Q: The target is a bacterial carboxymuconolactone decarboxylase-like domain-containing protein: MIGIIDSAISSRFFQLVNESSLTVTGLSFELGGAHMLTPRSFDLSSGTRLPNPPRSVRRPRLVGEPGFEKGSVMTTTANRAEIEADIKETLGLVPHFFSSIPTELLGPEWEIFKRIELGETLIPNKYKELIGVGLHAETKCRYCSLFHTEAAKLFGATDEEVQEAVHYAKASLGWSAYINGMQEDYDQFAKELDQVTAYVRAKAA

The starting antibody Fv, with heavy (HC) and light (LC) chains each numbered sequentially, is: VH: QVQLVQSGAEVKKPGASVKVSCKAFGYTFTNYAIHWVRQAPGQGLEWVGWIRTYTGKTNYAQKFQGRVTMTRDTSISTAYMELSRLRSDDTAVYYCARKGFMSIALAIWGQGTMVTVSS VL: DIQMTQSPSSVSASVGDRVTIACRASESSGGPVNWYQQRPGKAPQLLIYATSKLASGVPSRFSGSGSGTDFTLTINSLQPEDFATYYCQQNVDELYTFGGGTKLEIK

This is the structural model for those sequences.
């Protein structure tokens, strides 16, 4: 029951973000350490990061001239059939829940997915998926737990590593419940952590 | 089509260096590491290392540590492997390779570059 | 590092035969094993990934299995194009290790 409620909330939030002109096209370009609600910092490393093409620059040109660009950010990828062919090549099918994503959003969302979920970044893919396993143990998203578990295994995680990720999340969440339930003084916590790290550093030296 | 195209054969003397290139086509170069694997004549495959094209971070097999340098130029989607202080037993075909989309297996291979080290 | 030992180092077989190639890891990582086919004068090609999954375009006569330290590649009903060298490989914490290879020759 709780997992169903969490899934519904997550789906609604995703839909709001995708329907908002604030985040939709700006978030779909090139990976970056995105700050929330700053779609301008998501501009592509494609060399057009921030240029809002001056409207007047295009006025001297007629229809069909090179450099004619629309005002909205549109994927430069081809039509929906080409996007879905790439998805099929990558995943073996087009997942049913992709079918409701508008074409102008599907291309950019697919590029982000390939960068974040599939691409080789700072954290190895296996560990990114294990982070997802631990994360969604807390959010109780059954779709996400299934996805990250199976993806982790495809990236070489063992059953034992998946179990460890869950137990690690459980242990850390347990401490969260305790310390917040006791309303521990934050300044004292921070001060004592400084003392612990100083001790550990001195002992390792 | 996803493919990796390597530079041509090289003949070097012992003590020299060689730099092999691997140009990527048909995918976002910075999404995948490039691996280097070599094969001496009549011998098996030997992993040399990888470079994460996004960050430039490298990981080398211990045998090559200190002699191999892997770099990349993201503007031309090209990875490089440089091997220094060449010895005759460095004579091999050097391959670049890339993993599959949802696997750690090396699904895409370049055609290979023969490097011959002889006096 | 994990060492991968393949056996046998070579096999002579006839078209239509069933061939099994073994690969043993020096310690159990629990991780998957990949298999590659290399025809003479060609680059290696991925054959099996994740221990048992066929790469794109690979005929169903190929199969992989195993767990722990012991893994196998099986070719059912050997075809002329299957005469090649086969390598197993494991990835542990982003380190890649190949087996020594098994040369499959026509009898």
């Amino acid at each position: 029951m709780i997992g169903i409620i969490d899934s519904a909330i997550s789906s609604r939030f995703f839909q709001l973000v995708n329907e908002s002109s604030l985040t939709v096209t700006g978030l779909s370009f090139e990976l970056g350490g995105a700050h929330m609600l700053t779609p301008r910092s998501f501009d592509l490393s494609s060399g057009t990061r921030l240029p809002n093409p001056p409207r007047s620059v295009r006025r001297p040109r007629l229809v069909g001239e090179p450099g004619f660009e629309k005002g909205s950010v549109m994927t430069t990828t081809a039509n929906r059939a080409e996007i879905e062919a790439d998805i099929k090549e990558t995943l073996g099918l087009v997942p049913h829940f992709f079918s409701s994503i508008p074409t102008e959003l599907l291309g950019p969302e697919w590029e982000i997915f390939k960068r974040i979920e599939l691409g080789e970044t700072l954290i190895p893919n296996k560990y990114k998926e294990l982070i997802g396993v631990g994360l969604h143990a807390e959010t109780k998203c059954r779709y996400c737990s299934l996805f990250h578990t199976e993806a982790a295994k495809l990236f070489g995680a063992t059953d034992e590593e998946v179990q460890e990720a869950v137990h690690y999340a459980k242990a850390s969440l347990g401490w969260s419940a305790y310390i917040n339930g006791m309303q521990e003084d934050y300044d004292q916590f921070a001060k004592e952590l400084d003392q612990v790290t100083a001790y550990v550093r001195a002992k390792a030296a | 089509q996803v493919q990796l195209v390597q530079s041509g054969a090289e003949v070097k003397k012992p003590g020299a260096s060689v730099k092999v290139s691997c140009k990527a086509f048909g995918y976002t170069f910075t999404n995948y590491a490039i691996h280097w694997v070599r094969q001496a004549p009549g011998q098996g495959l030997e992993w040399v290392g990888w470079i994460r094209t996004y960050t430039g971070k490298t990981n080398y097999a211990q045998k090559f540590q200190g002699r191999v340098t892997m770099t990349r130029d993201t503007s031309i989607s090209t990875a490089y492997m440089e091997l220094s202080r060449l010895r005759s037993d460095d004579t091999a075909v050097y391959y670049c390779a890339r993993k599959g989309f949802m696997s750690i297996a090396l699904a895409i291979w370049g055609q290979g570059t023969m490097v011959t080290v002889s006096s | 590092d994990i060492q991968m030992t393949q056996s046998p180092s070579s096999v002579s077989a006839s078209v239509g035969d069933r061939v099994t190639i073994a690969c043993r890891a020096s310690e159990s990582s629990g991780g998957p094993v990949n298999w590659y086919q290399q025809r003479p004068g060609k680059a290696p090609q991925l054959l099996i990934y994740a221990t048992s999954k066929l790469a794109s375009g690979v005929p169903s006569r190929f199969s992989g299995s195993g767990s722990g330290t012991d893994f196998t590649l099986t070719i059912n009903s050997l075809q002329p194009e299957d005469f090649a060298t086969y390598y197993c490989q494991q990835n542990v914490d982003e380190l890649y290790t190949f087996g020594g290879g098994t040369k499959l020759e026509i009898k």

A: All structures and binding effects here are computed predictions, not measurements.

Q: What happens with HC N31D, T55L and F101R, together with LC D93L?

A: This variant is predicted to diminish binding sharply. In the starting design, HC N31 hydrogen-bonds to target R115, HC T55 rests against target L122, and HC F101 against target T90. The variant cannot be placed reliably, so its contacts are unknown and no single mutation can be blamed. The starting design remains the template.

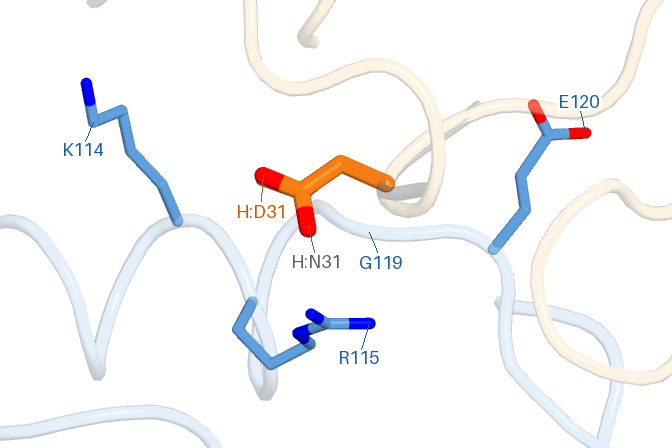
HC N31D is overlaid on the template's pose, with the old side chain gray, the new one orange, and target K114, R115, G119 and E120 blue. Throughout, dashed lines are the polar contacts of just the one model drawn; the text counts only contacts that most of the models share.

Q: What about LC D93W alone, in CDR-L3?

A: It is predicted to diminish binding greatly, and is dropped. LC D93 has no consistent target contact, and the tryptophan variant has no dependable pose, so contacts do not explain the loss.

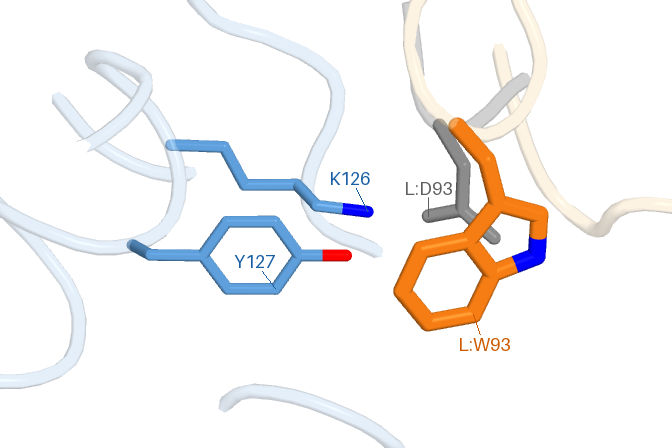
LC D93W is overlaid on the template's pose beside target K126 and Y127.

Q: And HC S103I, in CDR-H3?

A: Predicted binding is severely diminished, so the template stands. The serine only grazes target L154 and F155. A larger, branched isoleucine might crowd this spot or reshape the loop, but without a trustworthy pose that is conjecture.

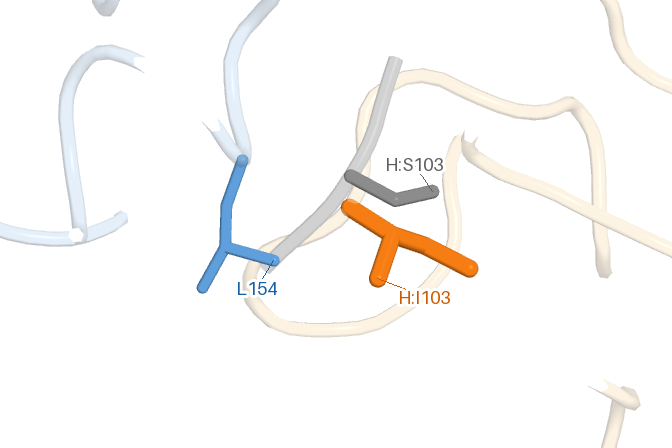
HC S103I is superimposed on the template's pose near target L154.

Q: What does HC N31D do by itself?

A: It is predicted to diminish binding sharply, so asparagine stays. This CDR-H1 residue lies against target R115, hydrogen-bonds to it, and shares a backbone hydrogen bond with target E120. Aspartate might seem a natural partner for arginine, but it would also bring negative charge near target E120. Repulsion is plausible, though the variant's placement is too uncertain to confirm it.

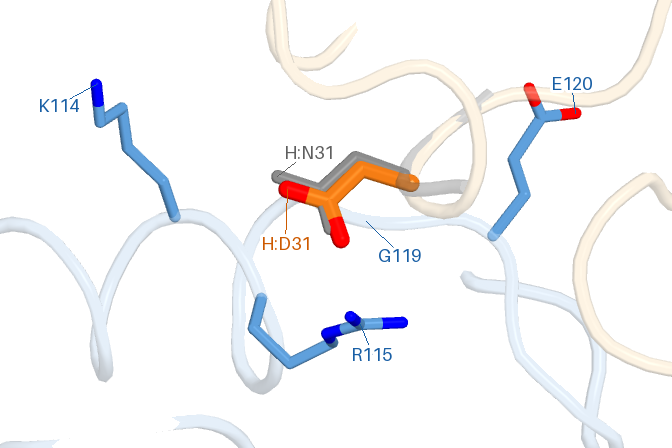
HC N31D is laid onto the template's pose with target K114, R115, G119 and E120.

Q: How does HC K99R, in CDR-H3, fare?

A: This mutation is predicted to boost binding, and it enters the template. The lysine simply lies against target E120. Arginine keeps that contact and adds a salt bridge to it, hydrogen bonds to target N125 and the target L118 backbone, and packing against target F155. Its broad guanidinium group probably reaches several partners more readily than lysine's amine can.

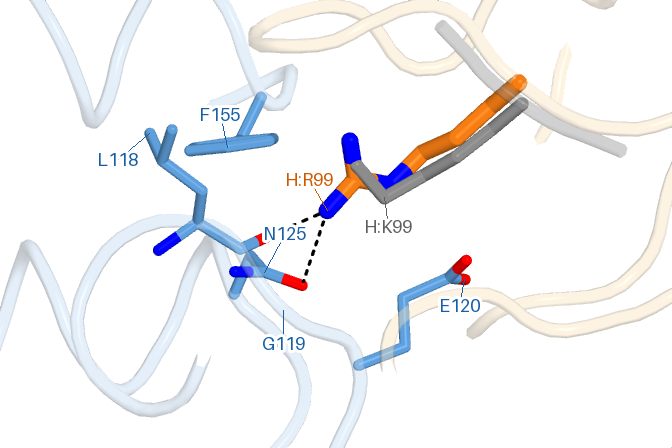
HC K99R is shown among target L118, G119, E120, N125 and F155.

Q: What about HC T55V, in CDR-H2?

A: Predicted binding is essentially unchanged, and the template keeps threonine. Both similarly shaped side chains sit against target L122, suggesting that the hydroxyl matters little. HC R52 gains contact with target P124, and HC F101 with target L91, without evident benefit.

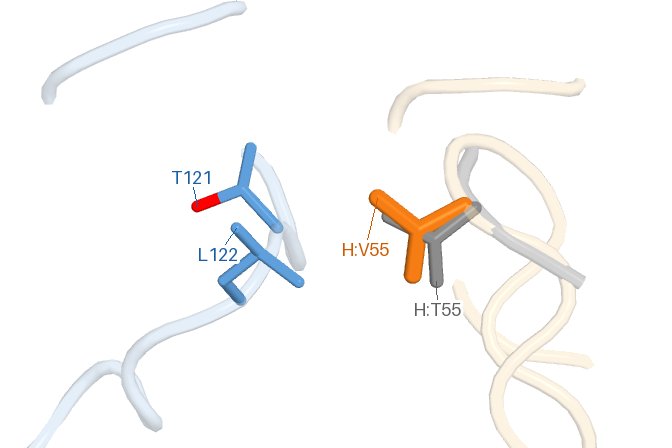
HC T55V is shown beside target T121 and L122.

Q: Suppose HC Y32F, R52K, Y54L and F101W come together?

A: The combination is predicted to boost binding and becomes the template. In CDR-H3, HC W101 keeps the phenylalanine's contact with target T90, adds a hydrogen bond to it, and reaches target K114 and L118. The larger indole, with its NH donor, plausibly suits this partly polar patch.

In CDR-H2, HC K52 hydrogen-bonds to the backbone of target T121 and L122, where arginine bonds only to the latter. HC L54 preserves the tyrosine's packing against target R115 and T121, and HC position 32 still just brushes target E120. The pose shifts and HC M102 loses target F155, so the gain cannot be assigned to one mutation.

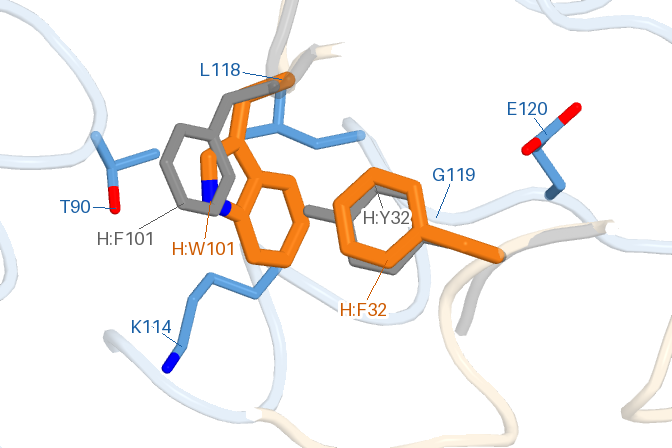
HC F101W and Y32F appear with target T90, K114, L118 and E120, the old binder overlaid on the new pose.

Q: What follows from HC K52R, L54Y and W101F, plus LC L95R?

A: Together they are predicted to diminish binding, and none is kept. In a shifted pose, HC F101 lacks the tryptophan's hydrogen bond to target T90 and its contact with target K114. HC R52 and Y54 both lose target T121, while LC position 95 has no stable contact either way. This supports the value of the template's three HC residues as a group, although the LC mutation could contribute.

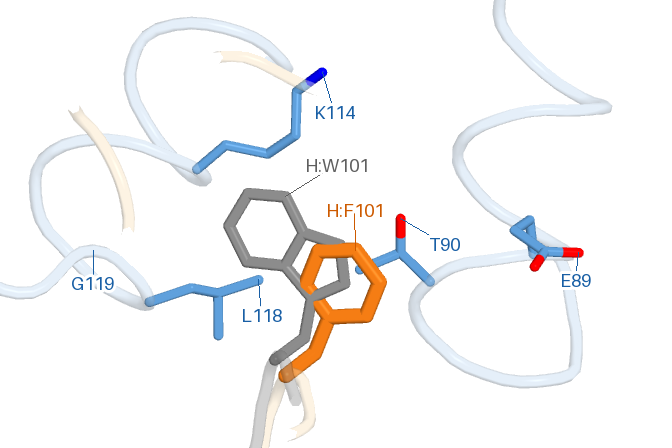
HC W101F is shown with target E89, T90, K114, L118 and G119.

Q: How about HC A33Y, R99S and M102I with LC G30N?

A: This set is predicted to diminish binding greatly, and is discarded. In the template, the HC A33 backbone hydrogen-bonds to target E120, HC R99 forms its salt bridge, HC M102 nestles against target L118 and L154, and LC G30 skims target T158. No reliable pose emerges for the variant. Serine cannot supply the salt bridge, and tyrosine may crowd the site, but these effects are not separated.

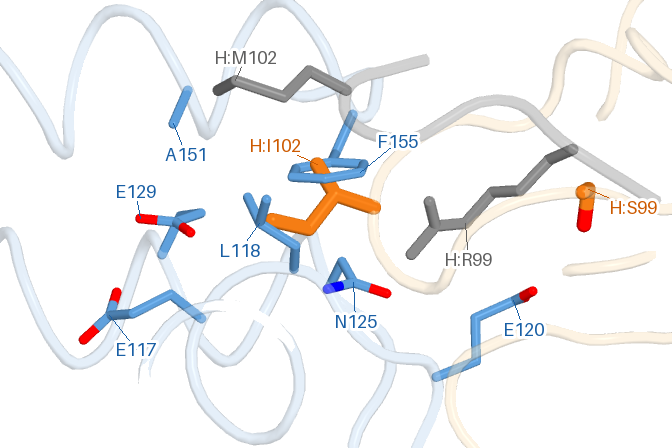
HC M102I and R99S are overlaid on the template's pose near target L118, E120, N125, A151 and F155.

Q: What does LC S29T do, in CDR-L1?

A: It is predicted to leave binding about the same, so serine stays. The pose moves, but either residue only brushes target T158, leaving the added methyl little apparent role.

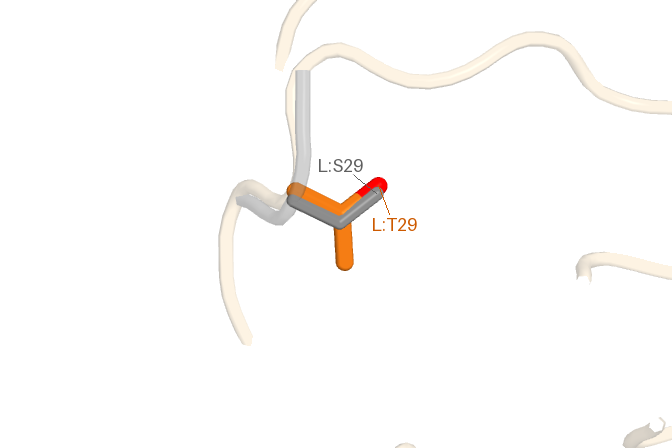
LC S29T is shown with the old binder on the new pose and no target residue close enough to draw.

Q: And HC T28W, T30E and W101Y with LC G30R?

A: These are predicted to diminish binding, leaving the template as it is. HC W28 and LC R30 turn glancing contacts into packing against target R115 and T158, respectively, and HC M102 gains target L91. However, HC E30 loses the threonine's hydrogen bond to target R115, and HC Y101 keeps the tryptophan's packing but not its bond to target T90.

As the pose shifts, HC N31 also loses its hydrogen bond to target R115, HC L54 its packing there, and HC K52 its bond to target T121. The added packing seems not to repay these losses.

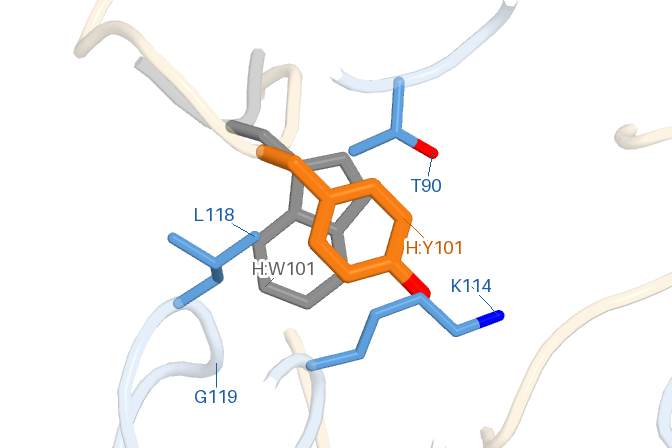
HC W101Y is shown with target T90, K114, L118 and G119.

Q: What comes of HC A33K, K52N, R99M and M102L?

A: Predicted binding is diminished, and the variant is set aside. HC K33 forms a salt bridge with target E120, and HC N52 hydrogen-bonds to that glutamate instead of the target T121 and L122 backbone. HC M99 gives up the arginine's polar network, HC L102 trades target L154 for F155, and HC L54 loses target R115 in the altered pose. New partners for target E120 apparently do not compensate for everything removed.

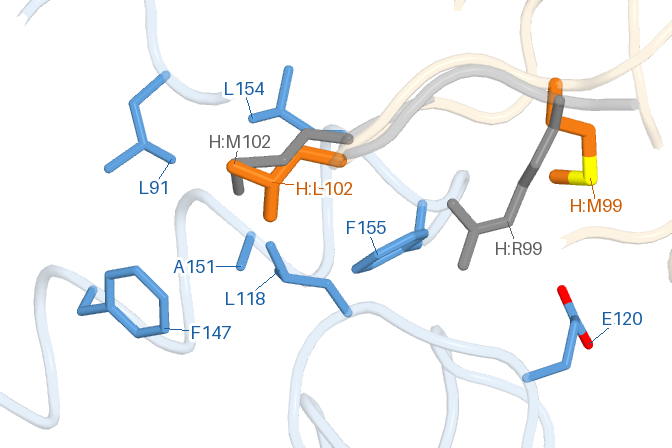
HC M102L and R99M appear among target L91, L118, E120, F147, A151, L154 and F155.

Q: What about LC S29Q?

A: No appreciable change in binding is predicted, and the template keeps serine. The pose shifts and the faint contact with target T158 disappears, suggesting that it contributes little.

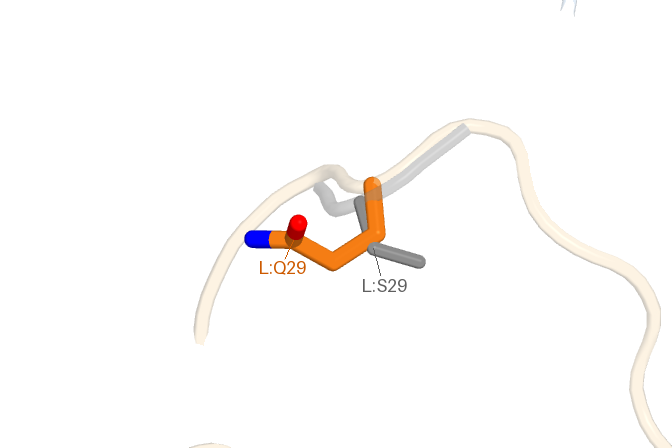
LC S29Q is shown with the old binder on the new pose and no target residue within drawing range.

Q: How does HC F32K fare alongside LC S52D, A55Q and N91E?

A: The variant is predicted to boost binding and becomes the template. Where phenylalanine only grazes target E120, HC K32 lies against it and hydrogen-bonds to the target L118 backbone. A flexible, positive side chain plausibly suits this acidic spot. The pose shifts, HC N31 gains packing against target R115, and HC R99 loses its hydrogen bonds to target L118 and N125. The LC positions have no persistent target contacts before or after, but indirect effects from them cannot be excluded.

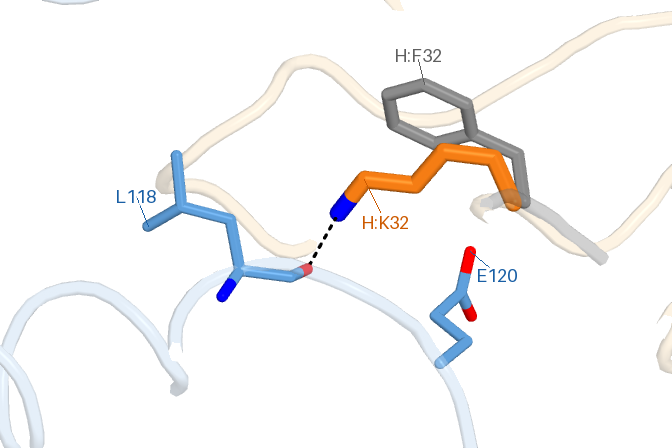
HC F32K is shown beside target L118 and E120.

Q: And HC N31S?

A: Serine is predicted to diminish binding, so asparagine is retained. The backbone hydrogen bond with target E120 survives, but the packing and hydrogen bond to target R115 vanish. Taken with HC N31D, this suggests that the position needs both asparagine's reach and its neutral amide.

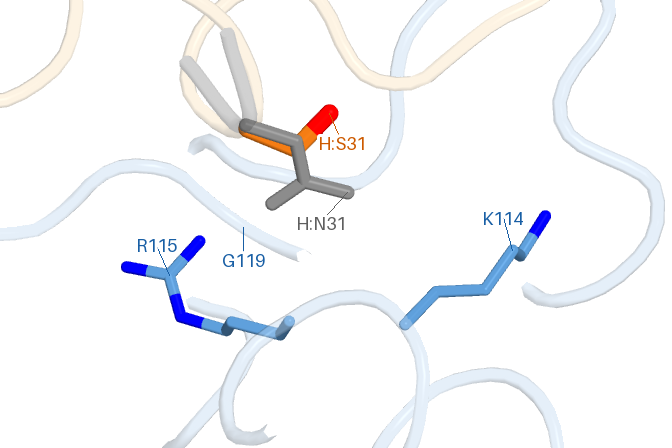
HC N31S is shown with target K114, R115 and G119.

Q: Which design is best overall?

A: It carries HC Y32K, R52K, Y54L, K99R and F101W with LC S52D, A55Q and N91E. Together these are predicted to boost binding greatly over the start, with moderate confidence in the modelled interface. Its sequence is: VH: QVQLVQSGAEVKKPGASVKVSCKAFGYTFTNKAIHWVRQAPGQGLEWVGWIKTLTGKTNYAQKFQGRVTMTRDTSISTAYMELSRLRSDDTAVYYCARRGWMSIALAIWGQGTMVTVSS VL: DIQMTQSPSSVSASVGDRVTIACRASESSGGPVNWYQQRPGKAPQLLIYATDKLQSGVPSRFSGSGSGTDFTLTINSLQPEDFATYYCQQEVDELYTFGGGTKLEIK

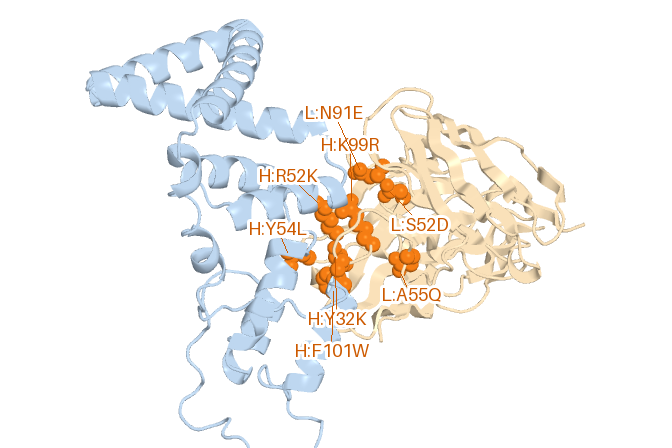
The whole final complex shows the target in pale blue, the binder in pale orange, and side chains that differ from the start as orange spheres.

Q: What does this target want from a binder?

A: The predictions favor an interface carried mainly by the HC. Around target E120, they favor positive side chains, arginine at HC 99 and probably lysine at HC 32, alongside backbone hydrogen bonds from HC N31 and A33. Neutral polar HC T30 and N31 suit target R115, while HC K52 donates a hydrogen bond to the target T121 backbone.

Larger nonpolar side chains cover the neighboring surface: HC W101 against target T90, K114 and L118, HC M102 against target L118, F147, A151 and L154, and HC I104 against target F155. Their individual contributions are not isolated. LC P32 and E94 add contacts with target G156 and P124, respectively.

HC 55 and LC 29 tolerate modest changes. The predictions argue against aspartate or serine at HC 31, isoleucine at HC 103, tryptophan at LC 93, and combinations that remove HC R99 or trade hydrogen bonds for bulk.